Mutating a nanobody against elongation factor 1-beta

The target is elongation factor 1-beta from an unclassified Candidatus Bathyarchaeota archaeon, and the sequence used may cover just one domain of it. The site lies almost entirely on beta strands and mixes hydrophobic side chains with basic and polar ones.

Target sequence: MGKLFVSMKVFPSDVNIDLEGLKERIKQALPESASMRKIQEEPVAFGLVALILHIVIPEEESGIMDLLEDRIKSVEGVSQVETLAMGRI

Starting nanobody: QVQLVESGGGLVQPGGSLRLSCAASGIIKNIMNMGWYRQAPGKQRELVARSAWNGRLTYADSVKGRFTISRDNDKSTVYLQMNSLKPEDTAVYYCNIEAVDLEEYVLVSSWGQGTQVTVSS

This is the structural model for those sequences.
């Protein structure tokens, strides 16, 4: 079965946010069919630390990318989500 | 272990042109993003041009209209055509390739060693 790789950058809404808590909330919000492969921290500016997500989703599931984005954007403490890469693997 | 090697740098007069190439030592599968960065003495490394997974091209404001990025995924190669060069373009230019590692399913970034570009009369 086909797989899609997705990398997303998540900007926290608060520079003082508990990053470990944010990571856990993001993991819990993923659609059932999505697999979190890695989360990295990336300092951005003025003390803000973004999270870089590495996720695999099934290619054949209709709407999965939109659902994934909606779920992550809805997590408490997420200000912005940017897709960094997406492709069939 | 894949190595990236830049070529095409050198000394050129203002207004001149150079074409940079960056080739991998082997074929990199599942390439997503490719780009060029530069670092001048005493400055931070900055993005020059990026060719993204979705075909979007991004350029630093200082090079728009003068530089053109292109890529050949089948050859794991990225190019930078630099026209109308200025002394401010003097820097070490580094290529970057981001690809998915199929064993861990993570995006991995590889960097070249750099090629010097000097624009001077």
């Amino acid at each position: 079965m086909g797989k899609l790789f997705v990398s997303m950058k998540v900007f926290p809404s608060d520079v003082n946010i508990d990053l470990e808590g944010l990571k856990e909330r993001i993991k819990q919000a993923l659609p059932e069919s999505a697999s979190m492969r890695k989360i990295q921290e990336e300092p951005v500016a003025f003390g803000l630390v973004a999270l870089i997500l590495h996720i695999v989703i099934p290619e054949e599931e209709s709407g999965i990318m939109d659902l994934l984005e909606d779920r992550i954007k809805s997590v408490e403490g997420v200000s912005q989500v940017e897709t960094l890469a997406m492709g069939r693997i | 272990q894949v190595q990236l090697v830049e070529s095409g740098g050198g000394l050129v007069q203002p207004g001149g042109s150079l074409r940079l190439s960056c080739a991998a030592s082997g074929i990199i599968k599942n390439i997503m993003n490719m780009g060029w960065y530069r670092q001048a003495p005493g400055k931070q490394r900055e993005l020059v041009a990026r060719s993204a997974w979705n075909g979007r091209l991004t350029y630093a404001d200082s090079v728009k209209g003068r530089f053109t990025i292109s890529r050949d995924n089948d050859k794991s190669t990225v190019y930078l055509q630099m026209n109308s060069l200025k002394p401010e373009d003097t820097a070490v230019y580094y290529c970057n390739i981001e690809a998915v590692d199929l064993e861990e399913y993570v995006l991995v970034s590889s960097w070249g060693q750099g090629t010097q570009v000097t624009v001077s009369s």

Numbering runs sequentially along each chain and follows no antibody scheme. The site comprises target Phe5, Ser7, Arg37, Lys38, Gln40, His54, the strand from Thr83 to Arg88, and the terminal loop residue Ile89. All structures and binding outcomes here come from computation, and none has been measured. Each design is made from and compared with the template, meaning the best design so far, which is initially the starting nanobody.

Design 1 is p.Met32Arg in CDR1, where the methionine lies against target Phe5, Ala85, Met86 and Gly87. The mutation is predicted to be deleterious. Arginine keeps Ala85 and Gly87 and forms a hydrogen bond to the backbone of target Arg88, but gives up Phe5 and Met86. The new bond probably does not repay the cost of putting a charge on a largely nonpolar patch.

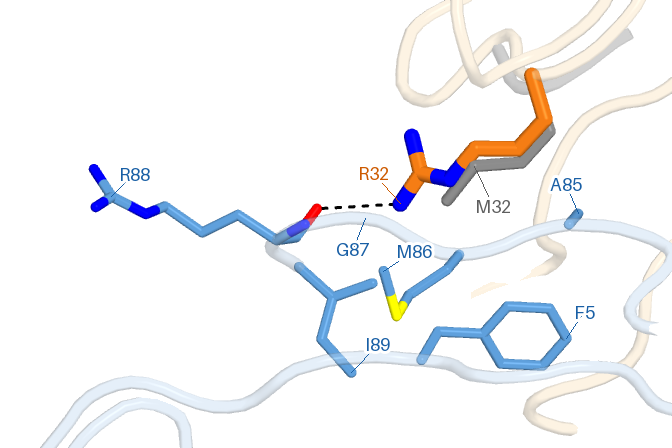
Close-up of p.Met32Arg, with the old side chain in gray, the new one in orange, and target residues including Phe5, Met86 and Arg88 in blue. Each close-up shows one of several predicted models, with close polar atoms joined by dashes; only those that persist from model to model count as bonds in the text.

Design 2 combines p.Asn30Gln + p.Arg50Tyr. Asn30 in CDR1 only grazes target Arg88 and Ile89, and Arg50 in CDR2 is just within reach of target Leu84. The calculation disfavors the pair. Gln30 settles against Ile89, while Tyr50 has no lasting contact with the target. These small changes do not explain the result, and neither mutation can be blamed alone.

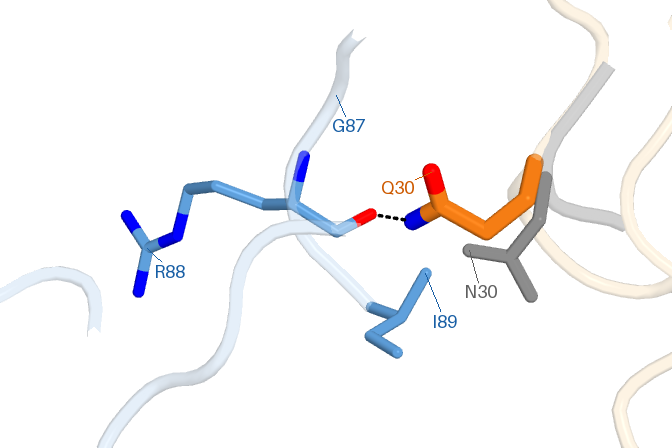
The p.Asn30Gln mutation beside target Gly87, Arg88 and Ile89.

Design 3, p.Asn30Tyr, replaces the same asparagine at the fringe of target Arg88 and Ile89. It is predicted to be neutral, so the template stays. The tyrosine makes fuller contact with both residues, which suggests that added contact at this edge is not in itself enough to help.

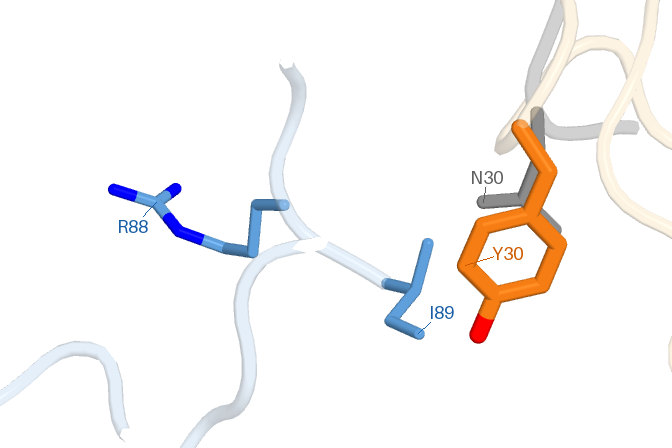
The p.Asn30Tyr mutation with target Arg88 and Ile89.

Design 4 is p.Trp53Asp + p.Tyr105Ser. Trp53 in CDR2 covers target Thr83 through Met86 and hydrogen-bonds to the Leu84 backbone, while Tyr105 in CDR3 rests on target Arg37, Val56 and Ile89. This combination is strongly disfavored by the calculation. The nanobody cannot be placed reliably, so its new contacts are unknown. Losing the broad indole ring and its hydrogen bond is a plausible cause, though the two mutations are not separated.

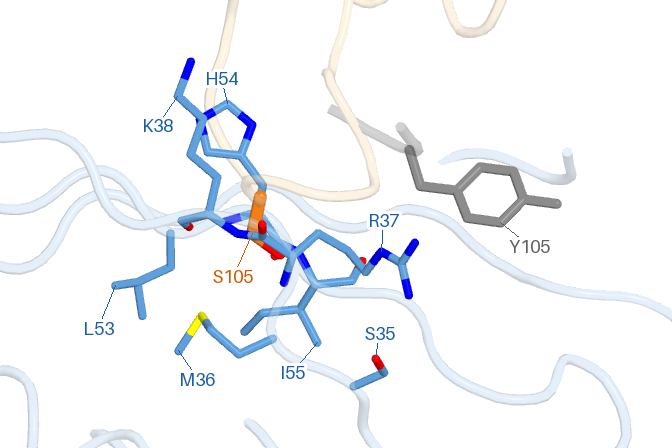
The p.Tyr105Ser mutation laid onto the template's pose, near target Arg37, Lys38 and His54.

Design 5 introduces p.Val100Tyr in CDR3, where valine touches target Phe5 and Ile89. The predicted effect is deleterious. Tyrosine retains only Phe5, and other contacts disappear too: binder Met32 leaves target Met86, binder Tyr105 leaves Ile89, and binder Leu107 leaves Phe5. The large ring seems to disturb the packing of its neighbors.

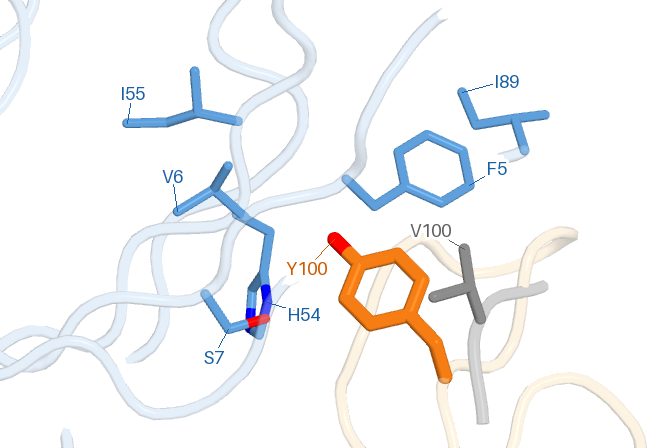
The p.Val100Tyr mutation among target Phe5, His54 and Ile89.

Design 6 makes two CDR3 changes, p.Ala99Tyr + p.Val106Ile. Ala99 has no consistent target contact, and Val106 sits against target Lys38 and His54. The calculation favors this design, and it becomes the template with both mutations. Tyr99 also finds no regular partner on the target, while Ile106 keeps those of valine. Its extra carbon may fill the space better, but this comparison cannot apportion the gain.

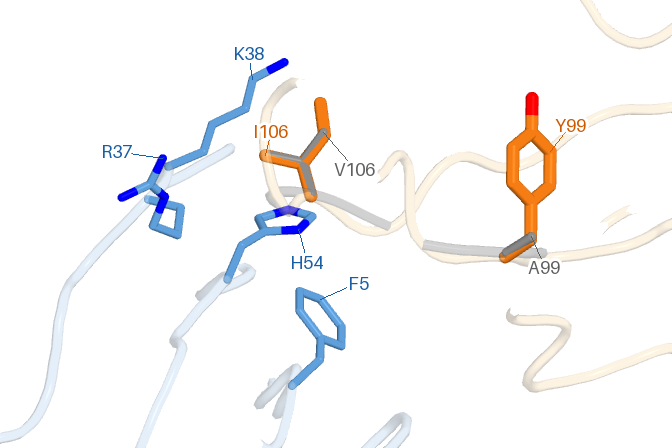
The p.Ala99Tyr + p.Val106Ile pair with target Phe5, Arg37, Lys38 and His54.

Design 7 is p.Leu107Phe. This CDR3 leucine contacts target Phe5 and Ala85, and its backbone hydrogen-bonds to target His54. The mutation is predicted to be strongly deleterious, and no dependable binding geometry emerges. Since both side chains are hydrophobic, shape is the likelier problem: a rigid ring may not fit where the branched leucine does.

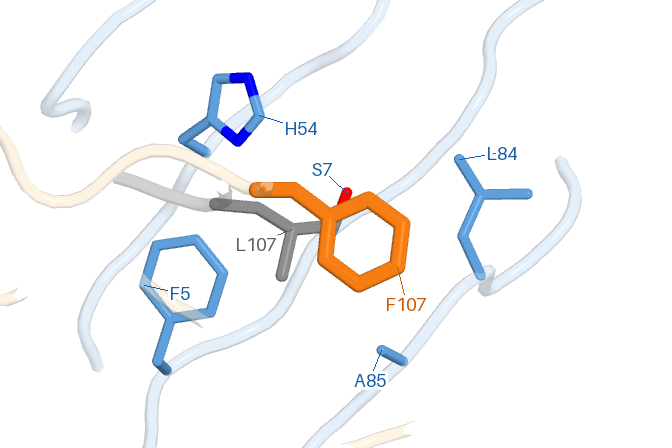
The p.Leu107Phe mutation near target Phe5, Ser7, His54 and Ala85.

Design 8, p.Tyr105Leu, changes the residue lying across target Arg37, Val56 and Ile89. It comes out neutral in the calculation and is not carried forward. Leucine reaches the same target residues, so the aromatic ring and hydroxyl of tyrosine appear to offer no particular advantage.

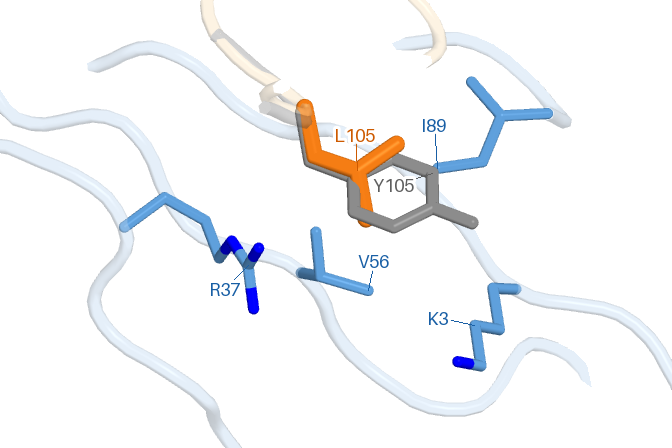
The p.Tyr105Leu mutation with target Lys3, Arg37, Val56 and Ile89.

Design 9, p.Tyr105Gly, removes that same side chain from target Arg37, Val56 and Ile89. The change is predicted to be beneficial, and Gly105 enters the template. Glycine only brushes target Phe5, Arg37, Lys38 and His54. In addition, binder Val100 loses Ile89 and binder Leu107 loses Phe5. The contacts therefore do not explain the gain. Glycine may allow CDR3 a backbone conformation that is strained with other residues.

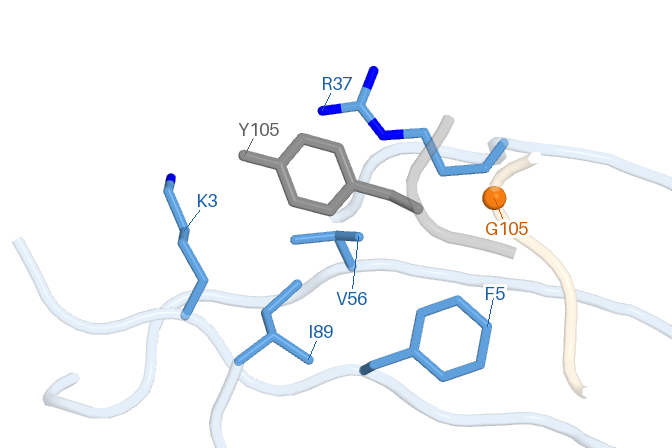
The p.Tyr105Gly mutation beside target Phe5, Arg37, Val56 and Ile89.

Design 10 is p.Met32Tyr + p.Gly105Val. In the current template Met32 lies on target Ala85, Met86 and Gly87, and Gly105 skims target Phe5, Arg37, Lys38 and His54. The pair is disfavored by the calculation. Tyr32 adds Phe5 and hydrogen bonds to the target backbone at Gly87 and Arg88, and Val105 presses against Phe5 and Arg37. Binder Leu107 regains Phe5, while binder Leu102 loses target Ile89. Giving up glycine's flexibility could outweigh the added contacts, although Tyr32 may carry its own cost.

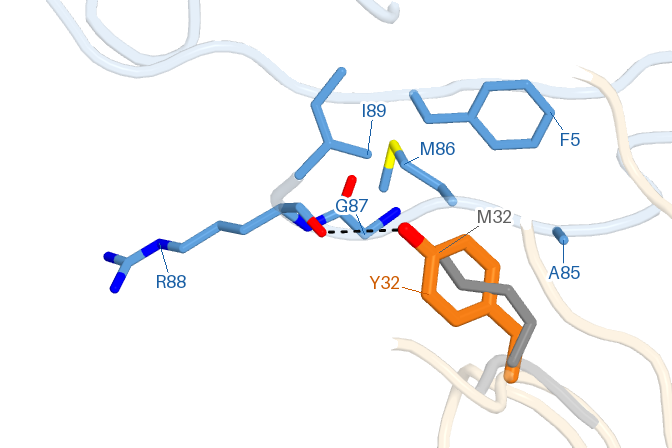
The p.Met32Tyr mutation with target Phe5 and the stretch from Ala85 to Ile89.

Design 11 pairs p.Val100Asn + p.Ile106Leu. Val100 now touches target Phe5, and Ile106 touches target Lys38 and His54. The prediction is strongly deleterious. Asn100 stays on Phe5, Leu106 additionally reaches target Gln40, and binder Met32 and Leu107 both pick up Phe5. However, the backbone hydrogen bond from Leu107 to target His54 is gone. That loss, or a polar amide against the phenyl ring, may account for the drop.

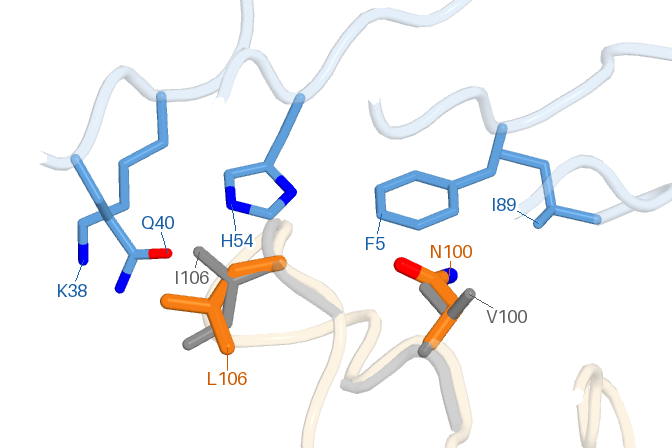
The p.Val100Asn + p.Ile106Leu pair among target Phe5, Lys38, Gln40 and His54.

Design 12, p.Ile106Val, restores the starting residue at the position facing target Lys38 and His54. The calculation disfavors the reversion. Valine has the same partners, so isoleucine probably just fits more closely against the lysine's aliphatic stem and the histidine ring. This single change supports a real contribution from Ile106 to the prediction in design 6, while leaving the role of Tyr99 open.

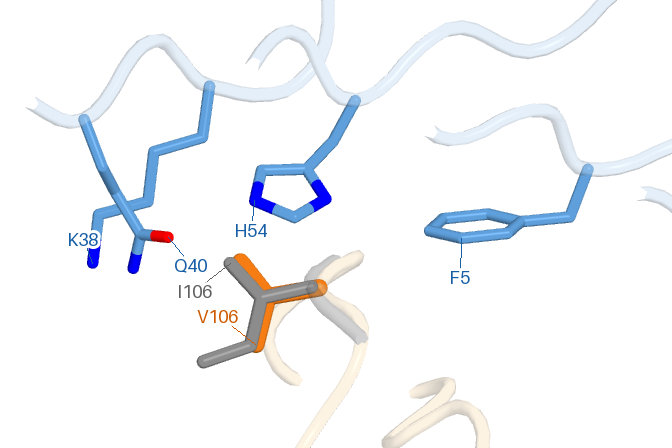
The p.Ile106Val mutation near target Lys38, Gln40 and His54.

Design 13 is p.Val100Met + p.Ile106Gln, replacing the valine on target Phe5 and the isoleucine on target Lys38 and His54. Together they are predicted to be deleterious. Both new residues keep those contacts, Gln106 hydrogen-bonds to target Lys38 and Gln40, and the backbone of binder Glu104 gains a bond to Lys38. Such bonds compete with water and may not compensate for exchanging two compact side chains for flexible ones. The share of each mutation is unknown.

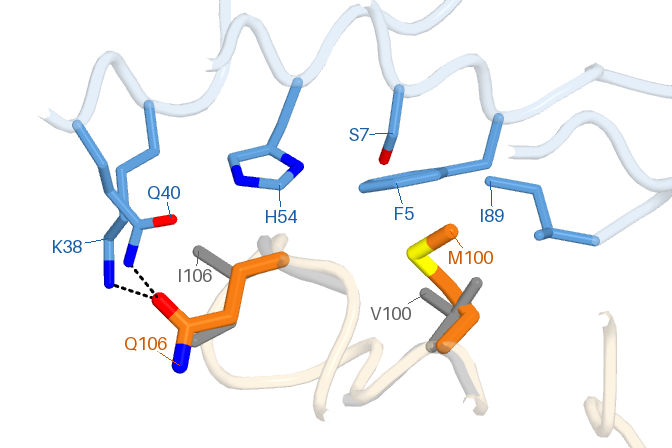
The p.Val100Met + p.Ile106Gln pair with target Phe5, Lys38, Gln40 and His54.

Design 14, p.Gly105Ala, adds a methyl group where glycine passes lightly over target Phe5, Arg37, Lys38 and His54. It is disfavored by the calculation. Alanine makes firmer contact with Arg37, and binder Leu107 recovers Phe5. A penalty from so small a side chain, despite the extra packing, fits the idea that backbone freedom matters here.

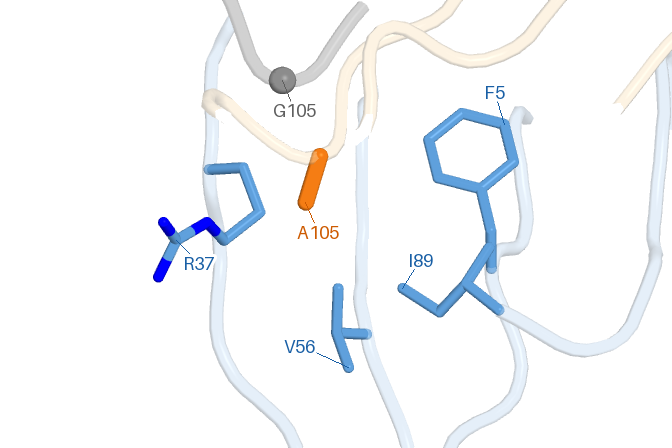
The p.Gly105Ala mutation beside target Phe5, Arg37, Val56 and Ile89.

Design 15 combines p.Gly105Asp + p.Leu107Phe. Gly105 has only glancing contacts, including target Arg37, while Leu107 lies against target Ser7 and Ala85 with its backbone bonded to His54. The calculation strongly disfavors this design and gives no trustworthy arrangement of the complex. Phe107 alone has a similar effect in design 7 and could be sufficient here, so little can be concluded about Asp105.

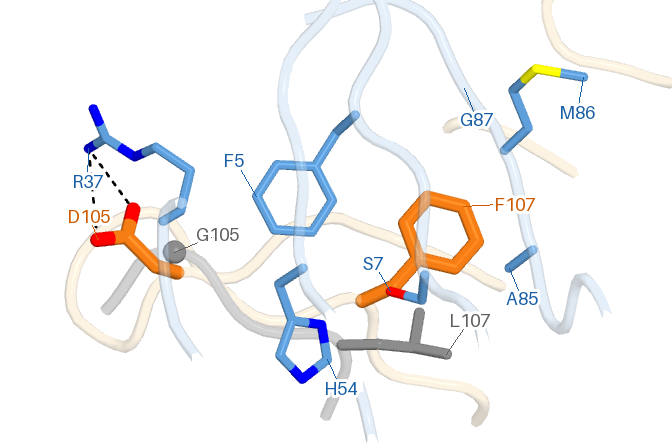
The p.Gly105Asp + p.Leu107Phe pair near target Ser7, Arg37, His54 and Ala85.

Design 16 is p.Asn30Trp, at the CDR1 position in marginal contact with target Arg88 and Ile89. It is predicted to be beneficial and becomes the template. Tryptophan rests against Ile89. Glutamine and tyrosine also reach that residue in earlier designs, so the gain may depend on how the larger indole covers its nonpolar side chain.

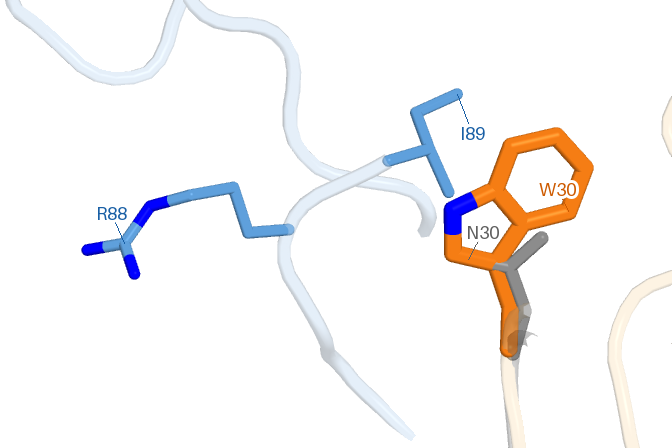
The p.Asn30Trp mutation with target Arg88 and Ile89.

Design 17, p.Leu107Pro, replaces the leucine that touches target Ser7 and Ala85 and bonds through its backbone to target His54. The predicted effect is strongly deleterious, with no reliable placement on the target. Proline lacks a backbone amide hydrogen and restricts the chain, which could disrupt that bond. Taken with phenylalanine, it suggests that both the shape and the backbone geometry of leucine matter.

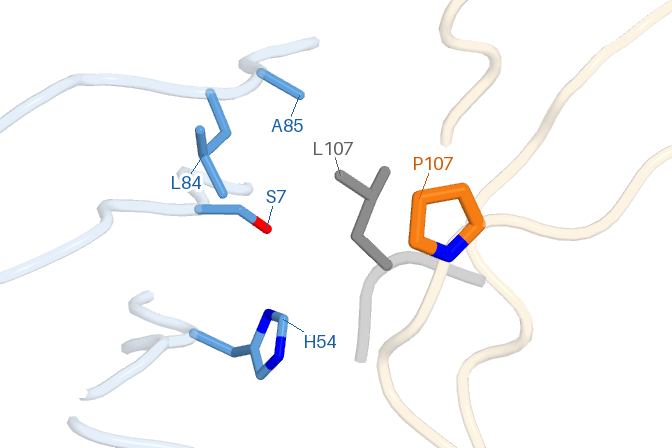
The p.Leu107Pro mutation among target Ser7, His54, Leu84 and Ala85.

The best design overall is design 16, which carries p.Asn30Trp + p.Ala99Tyr + p.Tyr105Gly + p.Val106Ile. The calculation strongly favors it over the starting nanobody, and its interface is predicted with confidence.

Final nanobody: QVQLVESGGGLVQPGGSLRLSCAASGIIKWIMNMGWYRQAPGKQRELVARSAWNGRLTYADSVKGRFTISRDNDKSTVYLQMNSLKPEDTAVYYCNIEYVDLEEGILVSSWGQGTQVTVSS

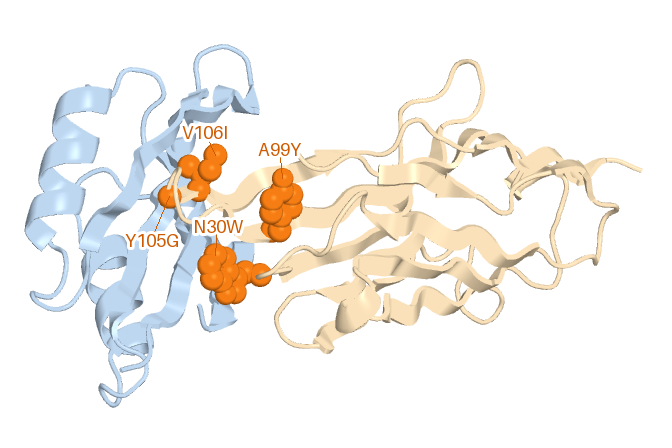
The whole final complex, with the target in pale blue, the binder in pale orange, and side chains that differ from the start as orange spheres.

The predictions favor a binder that meets these strands with well-fitted hydrophobic side chains and hydrogen bonds involving the backbone. Along the target's terminal strand, binder Met32 covers Ala85 to Gly87, and Trp53 lies over Thr83, Ala85 and Met86. Binder Asn33 and Trp53 both bond to the target Leu84 backbone, though neither is tested alone. At the edge, a large indole at binder position 30 is favored against target Ile89.

In CDR3, the preferred residues are a compact valine at 100 against target Phe5, isoleucine at 106 against target Lys38 and His54, and leucine at 107 against target Ser7 and Ala85, with its backbone bond to His54 intact. Binder Leu102 touches target Ile89 and bonds through its backbone to Arg37. Position 105 does best as glycine despite its scant contact, and Tyr99 has no demonstrated role of its own.

The calculations argue most strongly against phenylalanine or proline at 107 and against the pairs Asp53 with Ser105 and Asn100 with Leu106. They also disfavor arginine at 32, a bulky ring at 100, and even a methyl group added to Gly105. Extra contacts are a poor guide on this surface, since the designs that add hydrogen bonds from position 32 or 106 are all predicted to be deleterious.